Mutating a minibinder against a Variovorax CesT family chaperone

A tyrosine stands on one helix of the target, about a turn from a leucine and just beyond a cluster of acidic side chains. The target is a CesT family type III secretion system chaperone from Variovorax, possibly a single domain of it, and the binder was a 69-residue miniprotein. Every structure and binding outcome here is a computer prediction, and none was measured.

Target sequence: MNTTEFEDVCRATADALRVEARLDADGRCSLSIDGVEVLVDHDEEGDAFACYVDLGSAEPFNRAGVCEQLLALNLSEHAQHGGSYAFEPQFSRAIFCANFAEASVLGVDELADLLRYYVDKTEHARRVVVDPSIDSHRTEDSTSCLFAGRLA

Starting binder: MSLTREELREIFDALLERARERGISEPILAIVAPIFERSQSDPGDMEAALELFRRMYRRHERREEARRR

Structure prediction before any mutation:
Amino acid sequence: MNTTEFEDVCRATADALRVEARLDADGRCSLSIDGVEVLVDHDEEGDAFACYVDLGSAEPFNRAGVCEQLLALNLSEHAQHGGSYAFEPQFSRAIFCANFAEASVLGVDELADLLRYYVDKTEHARRVVVDPSIDSHRTEDSTSCLFAGRLA
Amino acid sequence: MSLTREELREIFDALLERARERGISEPILAIVAPIFERSQSDPGDMEAALELFRRMYRRHERREEARRR
């Protein structure tokens, strides 16, 4: 899908979500869904949408704890909803990343459904970014079961 | 009335089989099936993934109906 087609998809997707599309100079689309910033980009060569849900900024004193919890979320089944958690160190922001292949076939309404789904599913992670201690003791109880599968 | 994990799994498997038979596009199936498989630790997550799939399935069916006319 070319740049013009991608821009048209972004505007139509924003209309389906009842939000405004903000296209930047690099051809990426920013959406605010229920106050959550989402960035949509297109890999033209791979025909995929790259979607990034902003989870918020980590305070310097919380940064190591936030990164630890994002890694724990990647290990747990919550983070396996078809994407992964990441940390952008230059701006100290936590991000959920998901890619959707065959963007030209996927469709506007399907993209809108997926963006809304991931905004809803990252609510817990956004709380962890604010206070990473809320999950530390629950994660330890889960770890032993996950390592049992490692030797298979 | 909450459904059990087992009931949710049965509903998903039936819907998935039906979607394949009716020719729902592989990109949609490739996205929603892993989402559901990964959600099985929590019935609430399973219900959300199933609702996502149902919405996409119903929309696909309406598009196919309109295209035949």
């Amino acid at each position: 899908m070319n740049t013009t087609e991608f821009e048209d998809v972004c505007r139509a997707t924003a209309d389906a979500l009842r939000v405004e599309a903000r296209l930047d100079a690099d051809g990426r689309c920013s959406l605010s869904i229920d106050g959550v910033e989402v960035l949509v980009d297109h890999d033209e060569e791979g025909d995929a949408f790259a979607c990034y849900v902003d989870l918020g900024s980590a305070e310097p004193f919380n940064r190591a704890g936030v990164c630890e919890q994002l890694l724990a979320l990647n290990l747990s089944e919550h983070a396996q909803h078809g994407g992964s958690y990441a940390f952008e160190p230059q701006f100290s922001r936590a991000i959920f990343c998901a890619n959707f292949a065959e963007a030209s076939v996927l469709g506007v309404d399907e993209l809108a459904d997926l963006l809304r789904y991931y905004v809803d599913k990252t609510e817990h992670a956004r709380r962890v970014v604010v206070d990473p201690s809320i999950d530390s003791h629950r994660t330890e109880d889960s770890t032993s079961c996950l390592f049992a599968g490692r030797l298979a | 009335m909450s459904l059990t994990r087992e009931e949710l799994r049965e509903i998903f498997d039936a819907l998935l089989e039906r979607a394949r038979e009716r020719g729902i596009s592989e990109p949609i199936l490739a996205i929603v099936a892993p989402i559901f498989e990964r959600s099985q630790s929590d019935p609430g997550d399973m219900e959300a993934a199933l609702e996502l799939f149902r919405r996409m399935y119903r929309r696909h069916e309406r598009r196919e109906e309109a295209r035949r006319r």

A script mutated the best design so far, called the parent, to make each candidate. Mutated positions always belong to the binder, and the residues they touch belong to the target. The starting design could not be placed reliably on the target.

The first candidate changed R to I at position 38, in the binder's second helix, where the arginine had no established partner. With this mutation, the binder was predicted to grip about the same. Trading a charge for a branched hydrocarbon left its placement uncertain, and the parent stayed.

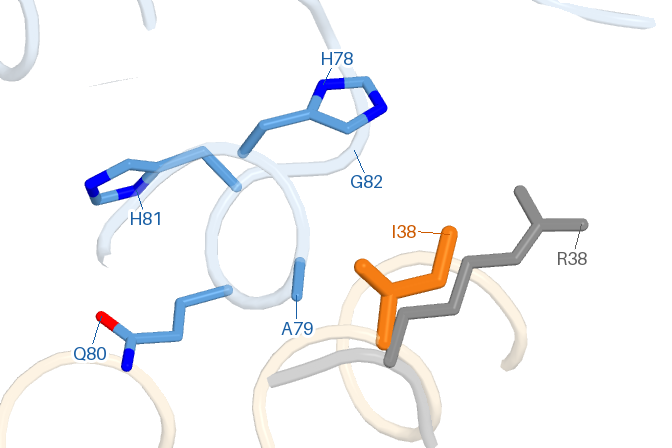
R to I at position 38 near target H78 and H81, with the old binder overlaid on the new pose, the old side chain gray, the new one orange and the target's residues blue. Each close-up shows one of several predicted models, with close polar atoms joined by dashes; the description keeps to bonds found in a majority of the models.

Next came R to Q at position 59, in the third helix, also without known contacts. I read the prediction as a loss for binding, and the mutation was dropped. Glutamine removed a positive charge, but neither design had a dependable pose to explain the difference.

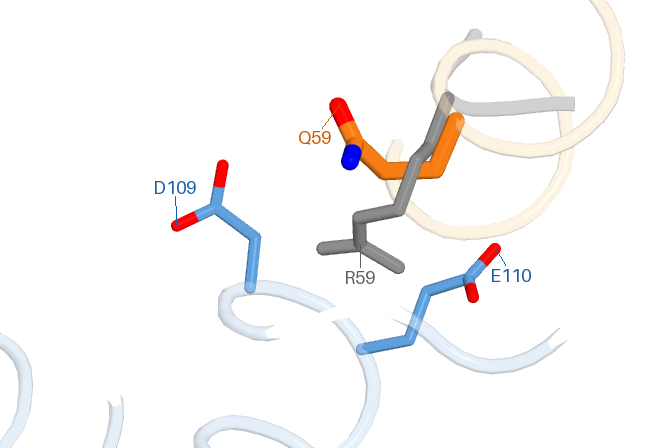
R to Q at position 59 near target D109 and E110, with the old binder overlaid on the new pose.

The third candidate changed P to A at position 27, in the second helix, where no partner had been established. Its predicted binding was judged better, and it became the parent. The binder now had a credible pose, with A27 against the target's loop residue E102. Alanine restores the backbone NH that proline lacks, and may have let this part of the helix settle.

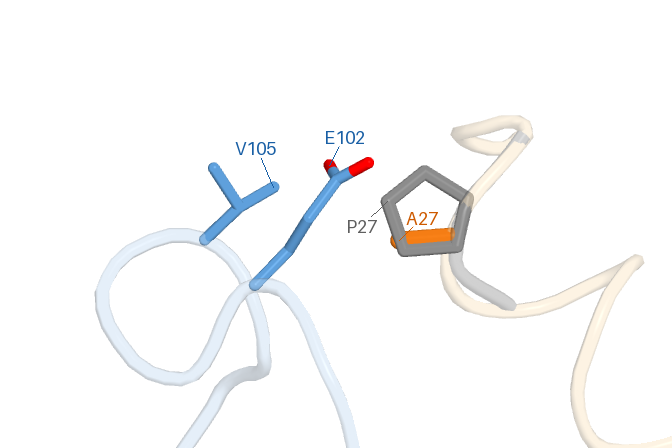
P to A at position 27, with target E102 and V105.

In that pose R59 lay against target D109 and formed salt bridges with D109, E110 and D113. Changing R to Y at position 59 brought a large predicted regression from the parent. The pose became uncertain, plausibly because a bulky neutral ring suited the acidic cluster poorly.

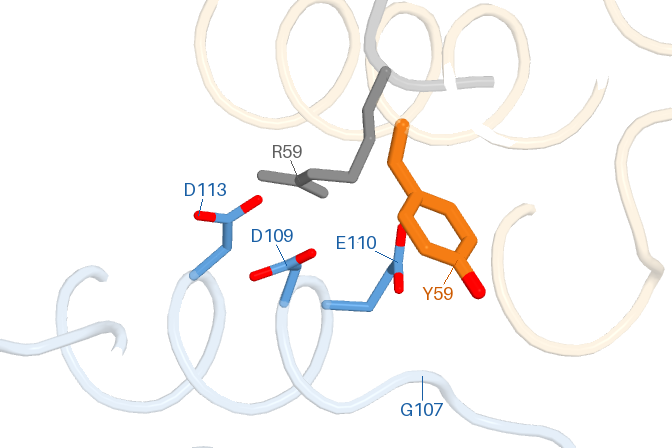
R to Y at position 59, overlaid on the parent's pose beside target D109, E110 and D113.

Another candidate paired R to Y at position 59 with I to L at position 31, whose isoleucine nestled against target F100, L106 and L114. With both, the modelled grip was far worse, and no reliable placement emerged. The tyrosine had been comparably damaging alone, so little could be learned about the leucine.

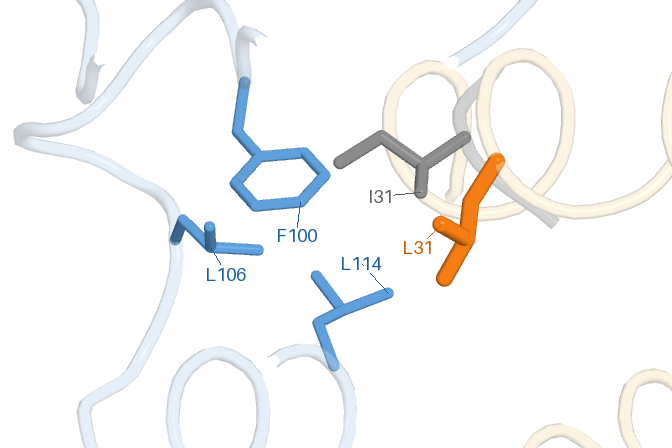
I to L at position 31, overlaid on the parent's pose beside target F100, L106 and L114.

R55, in the third helix, formed a salt bridge with target D113. As I read the prediction, R to L at position 55 was a large loss. The model no longer settled on a pose. Leucine cannot pair with a carboxylate, which suggested that a polar partner for D113 mattered.

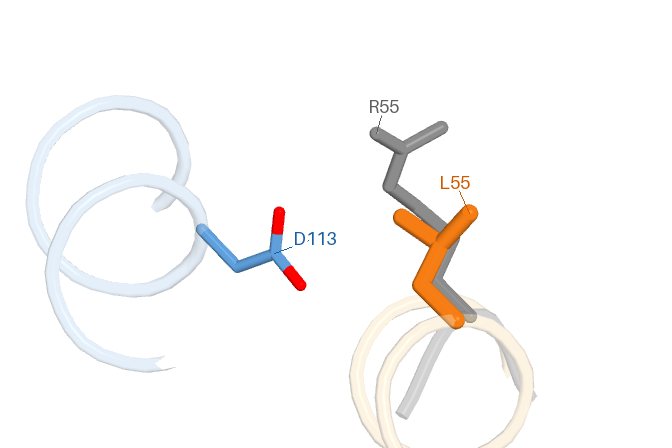
R to L at position 55, with target D113.

The next candidate combined R to M at position 38 with A to F at position 49. The arginine had rested on target E77, and the alanine had only grazed Y117. Computed binding was judged far worse than the parent's, with no trustworthy pose. Phenylalanine may have crowded Y117, though the methionine could also have been responsible.

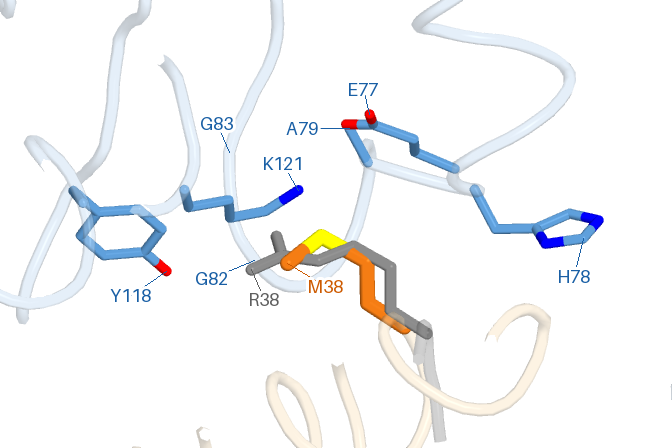
R to M at position 38, with target residues including E77, H78 and Y118.

R to T at position 38 then came with M to L at position 56, altering the contact with target E77 and the methionine's packing against E110 and L114. The pair was a steep predicted regression and left the placement unresolved. Branched leucine may not have reached where flexible methionine did, but neither mutation was tested alone.

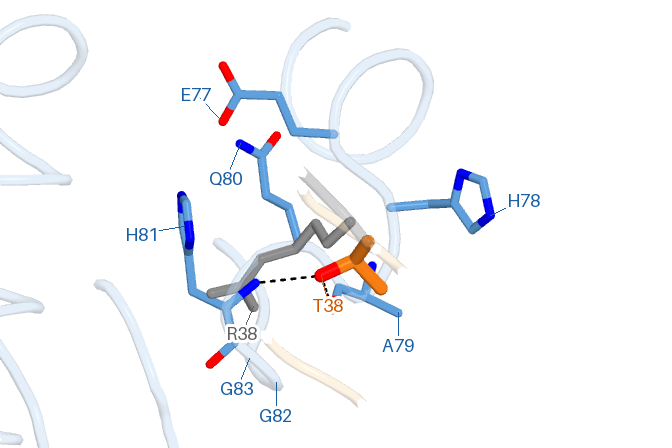
R to T at position 38, with target E77 through G83.

Another candidate changed R to S at position 38 and R to T at position 59, replacing the arginines that met target E77 and the acidic cluster. With these mutations, the binder was expected to grip better, and both were carried forward. S38 lay against target Q80 and hydrogen-bonded to its backbone, while T59 kept the packing on D109 without the salt bridges. A small hydroxyl suits a close approach to backbone and may have offset that loss, though the credit could not be divided.

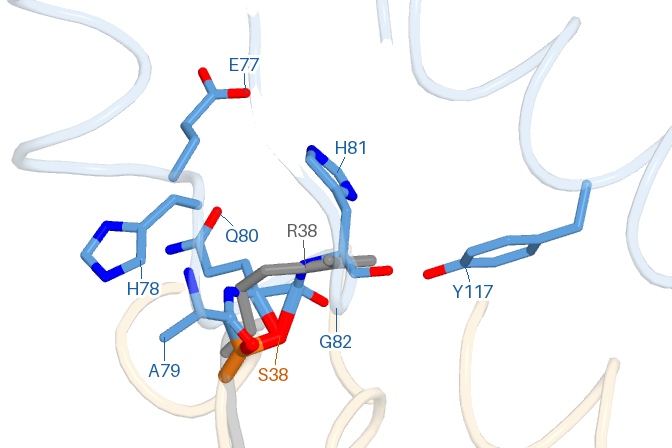
R to S at position 38, with target residues including E77, Q80 and H81.

On this parent, I to M at position 28 was combined with A to Q at position 49. The isoleucine had leaned on target E110, and the alanine had brushed Y117. To my eye the prediction was a heavy loss, and the pose was no longer dependable. Both replacements were longer and perhaps hard to accommodate between closely set helices.

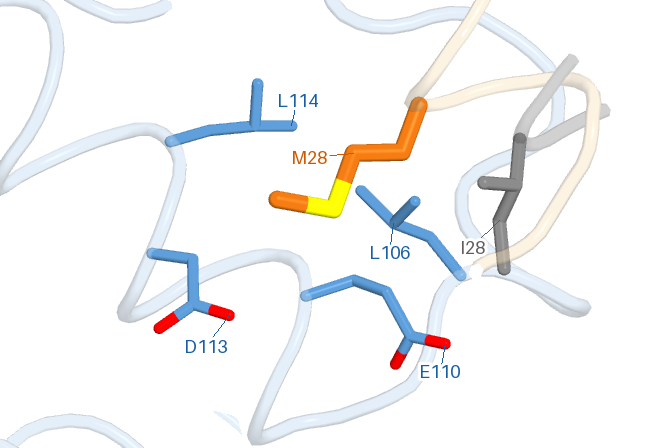
I to M at position 28, with target L106, E110, D113 and L114.

The next pair was R to Y at position 55 and M to N at position 56. R55 had packed and paired with target D113, while M56 covered E110 and L114. Predicted binding was judged far worse, and placement became doubtful. The candidate gave up a positive charge and a hydrophobic side chain together, and either could have mattered.

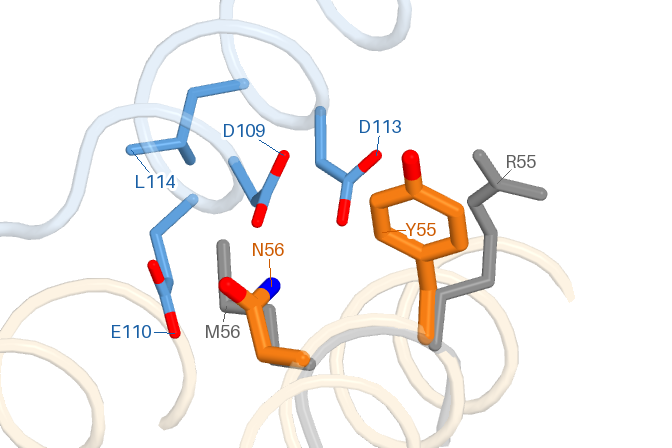
R to Y at position 55 and M to N at position 56, overlaid on the parent's pose beside target D109, E110, D113 and L114.

I to Y at position 28, which touched target E110, was tried with L to M at position 52, in the third helix, where leucine sat against D113, L114 and Y117. The model showed a large regression and no firm pose. The ring may have been too big, or the methionine a poorer fit than leucine.

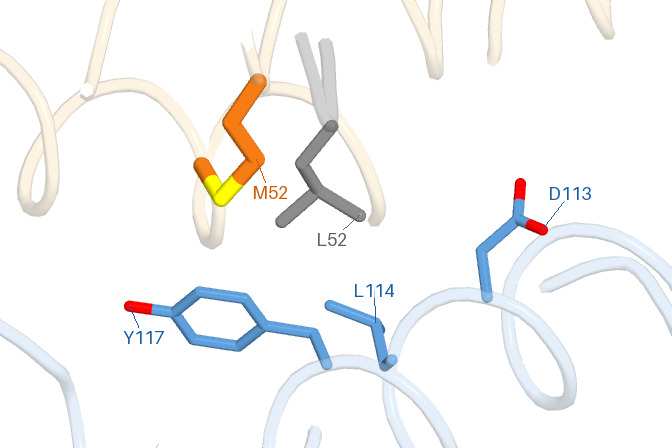
L to M at position 52, with target D113, L114 and Y117.

Then came I to A at position 35, in the second helix, and T to R at position 59. The isoleucine had touched target H81 and Y117, and the threonine D109. With these, the predicted grip was far better, and the candidate became the parent.

The pose shifted. R59 regained its salt bridges with target D109, E110 and D113, and A35 touched only Y117. The binder's P34 and E37 now met H81, and A49 settled on Y117. The binder's S38 stopped packing on Q80, and its D45 lost a salt bridge to K121. A smaller residue at 35 probably allowed the reseating while arginine complemented the acids, although neither effect was isolated.

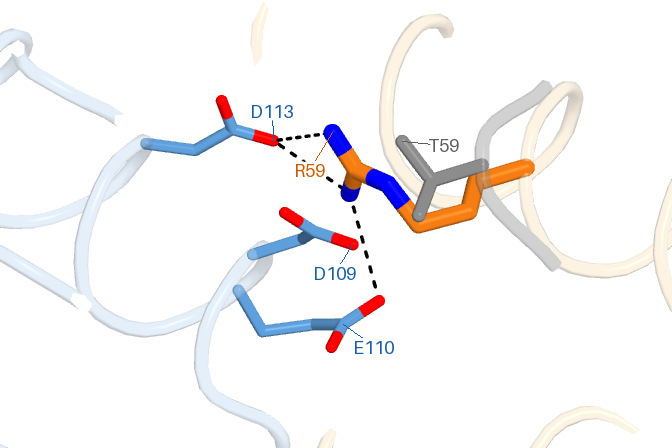
T to R at position 59, with target D109, E110 and D113.

The following candidate changed A to V at position 48, which skimmed target Y117, and L to V at position 52, which contacted D113, L114 and Y117. I took the prediction as a severe loss. No convincing pose remained. Valine has less reach than leucine and favors helices less than either original residue, so packing or helix stability may have suffered.

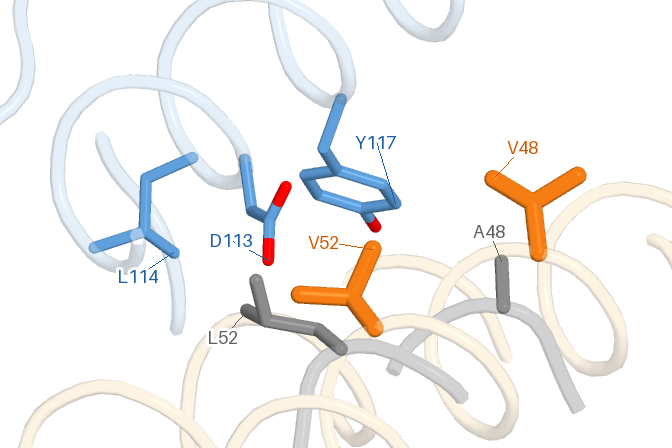
L to V at position 52 and A to V at position 48, with target D113, L114 and Y117.

I to L at position 31 was next paired with L to Q at position 52. The old residues had flanked target L114, with I31 also touching F100 and L106, and L52 touching D113 and Y117. Modelled binding was judged far worse, without a secure placement. A polar amide was probably unwelcome against L114 and Y117, and the leucine's own effect remained unknown.

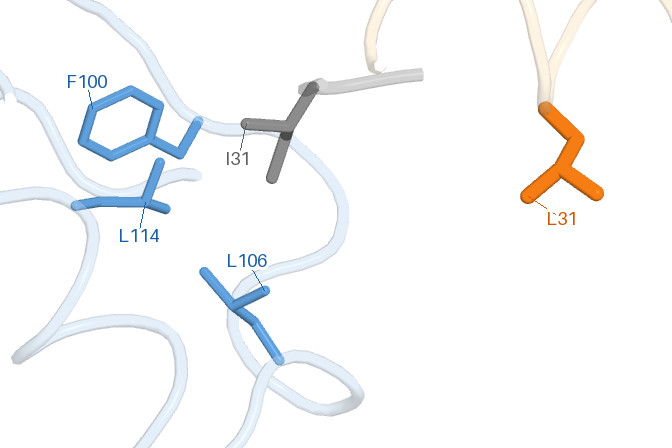
I to L at position 31, overlaid on the parent's pose beside target F100, L106 and L114.

Q to M at position 40, whose glutamine rested on the target's loop residue H78, accompanied L to F at position 52, beside D113, L114 and Y117. This was a large predicted regression, with the pose left in doubt. Phenylalanine kept the hydrophobic character but may have been the wrong shape, and the change at 40 could have contributed.

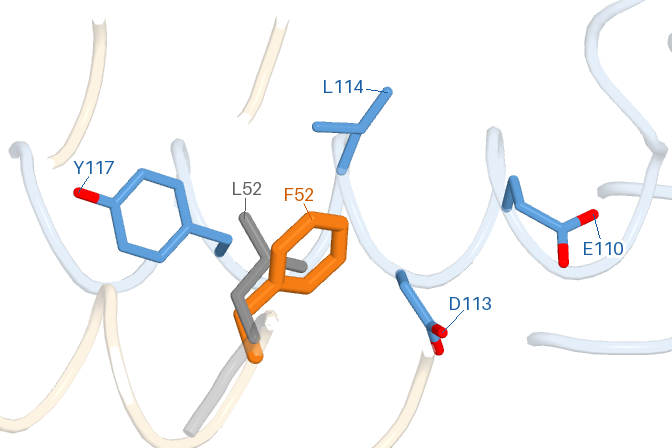
L to F at position 52, overlaid on the parent's pose beside target E110, D113, L114 and Y117.

Those same contacts were at stake with Q to L at position 40 and L to V at position 52. With this pair, the binder was predicted to grip far worse and could not be placed reliably. Valine at 52 had now fared badly alongside different mutations, which cast suspicion on it without proving the case.

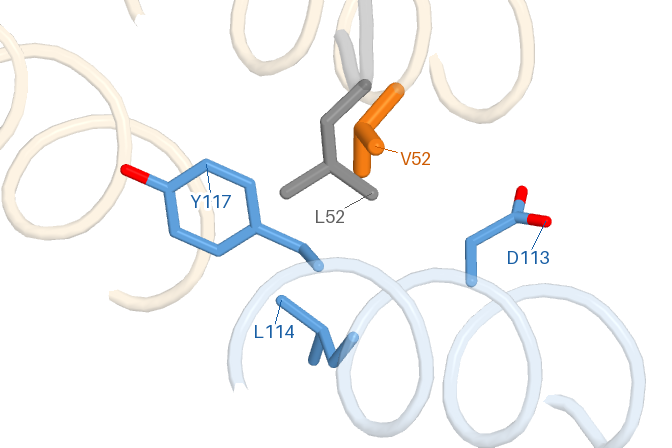
L to V at position 52, with target D113, L114 and Y117.

S to G at position 41 altered a binder loop residue that only just reached target S76. As I see it, this was a non-event for predicted binding, and the parent kept its serine. Glycine made no lasting contact, so the touch on S76 probably contributed little.

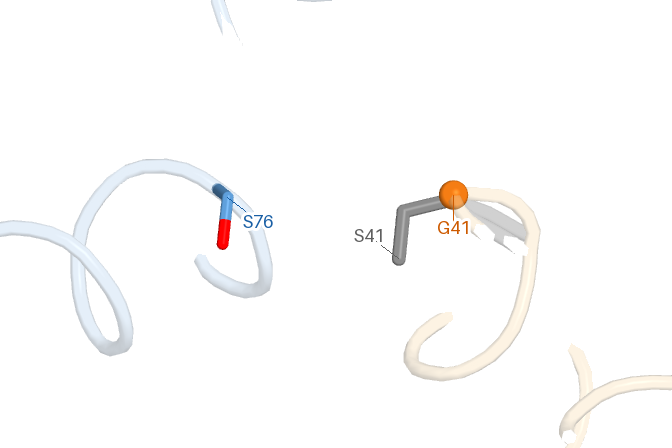
S to G at position 41, with target S76.

R to E at position 55 was combined with R to K at position 59. R55 had been packing against target D113, and R59 bridging D109, E110 and D113. Predicted binding was judged far worse, and the model lost confidence in the pose. Glutamate likely repelled the acids, and lysine offers fewer hydrogen bonds than arginine, but their effects were not separated.

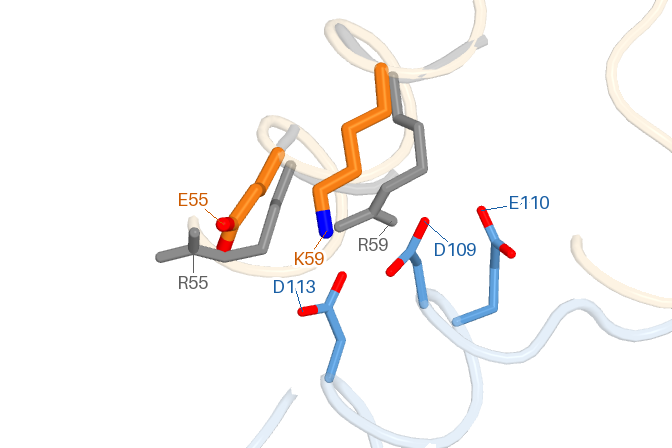
R to K at position 59 and R to E at position 55, overlaid on the parent's pose beside target D109, E110 and D113.

The best design overall carried P to A at position 27, I to A at position 35 and R to S at position 38, with arginine back at 59. It had a confidently modelled interface and far better predicted binding than the start.

Final binder: MSLTREELREIFDALLERARERGISEAILAIVAPAFESSQSDPGDMEAALELFRRMYRRHERREEARRR

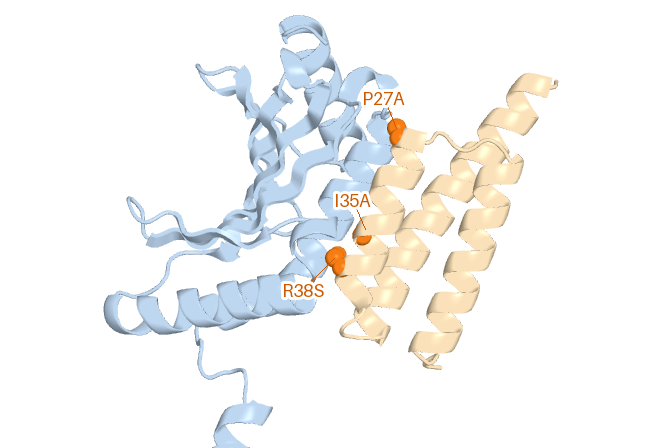
The whole final complex, with the target pale blue, the binder pale orange and the side chains that differ from the start as orange spheres.

The predictions favored a binder that laid two helices over the target's hydrophobic patch and met the neighboring acids with positive charge. The binder's I31 covered target F100, L106 and L114, its L52 lay against L114 and Y117, and its I28 and M56 packed on E110, with M56 also reaching L114. These positions appeared to want aliphatic side chains of their existing shapes. Every candidate altering them fared far worse, though each carried a second mutation.

For target D109, E110 and D113, the predictions favored arginines at binder positions 55 and 59, joined by R63, which bridged D109 and E110 and was never varied. Threonine at 59 was tolerated in one pairing. Leucine at 55 and tyrosine at 59 were the clearest things to avoid, and acid at 55 was suspect.

Elsewhere the predictions leaned toward small residues: alanine at 27 against target E102, alanines at 35 and 49 against Y117, and serine at 38. The binder's P34, E37 and Q40 lined the target's H81 and H78. Of the favorable mutations only the alanine at 27 was tested alone, and the predictions argued against returning to proline there or, less certainly, adding bulk beside Y117.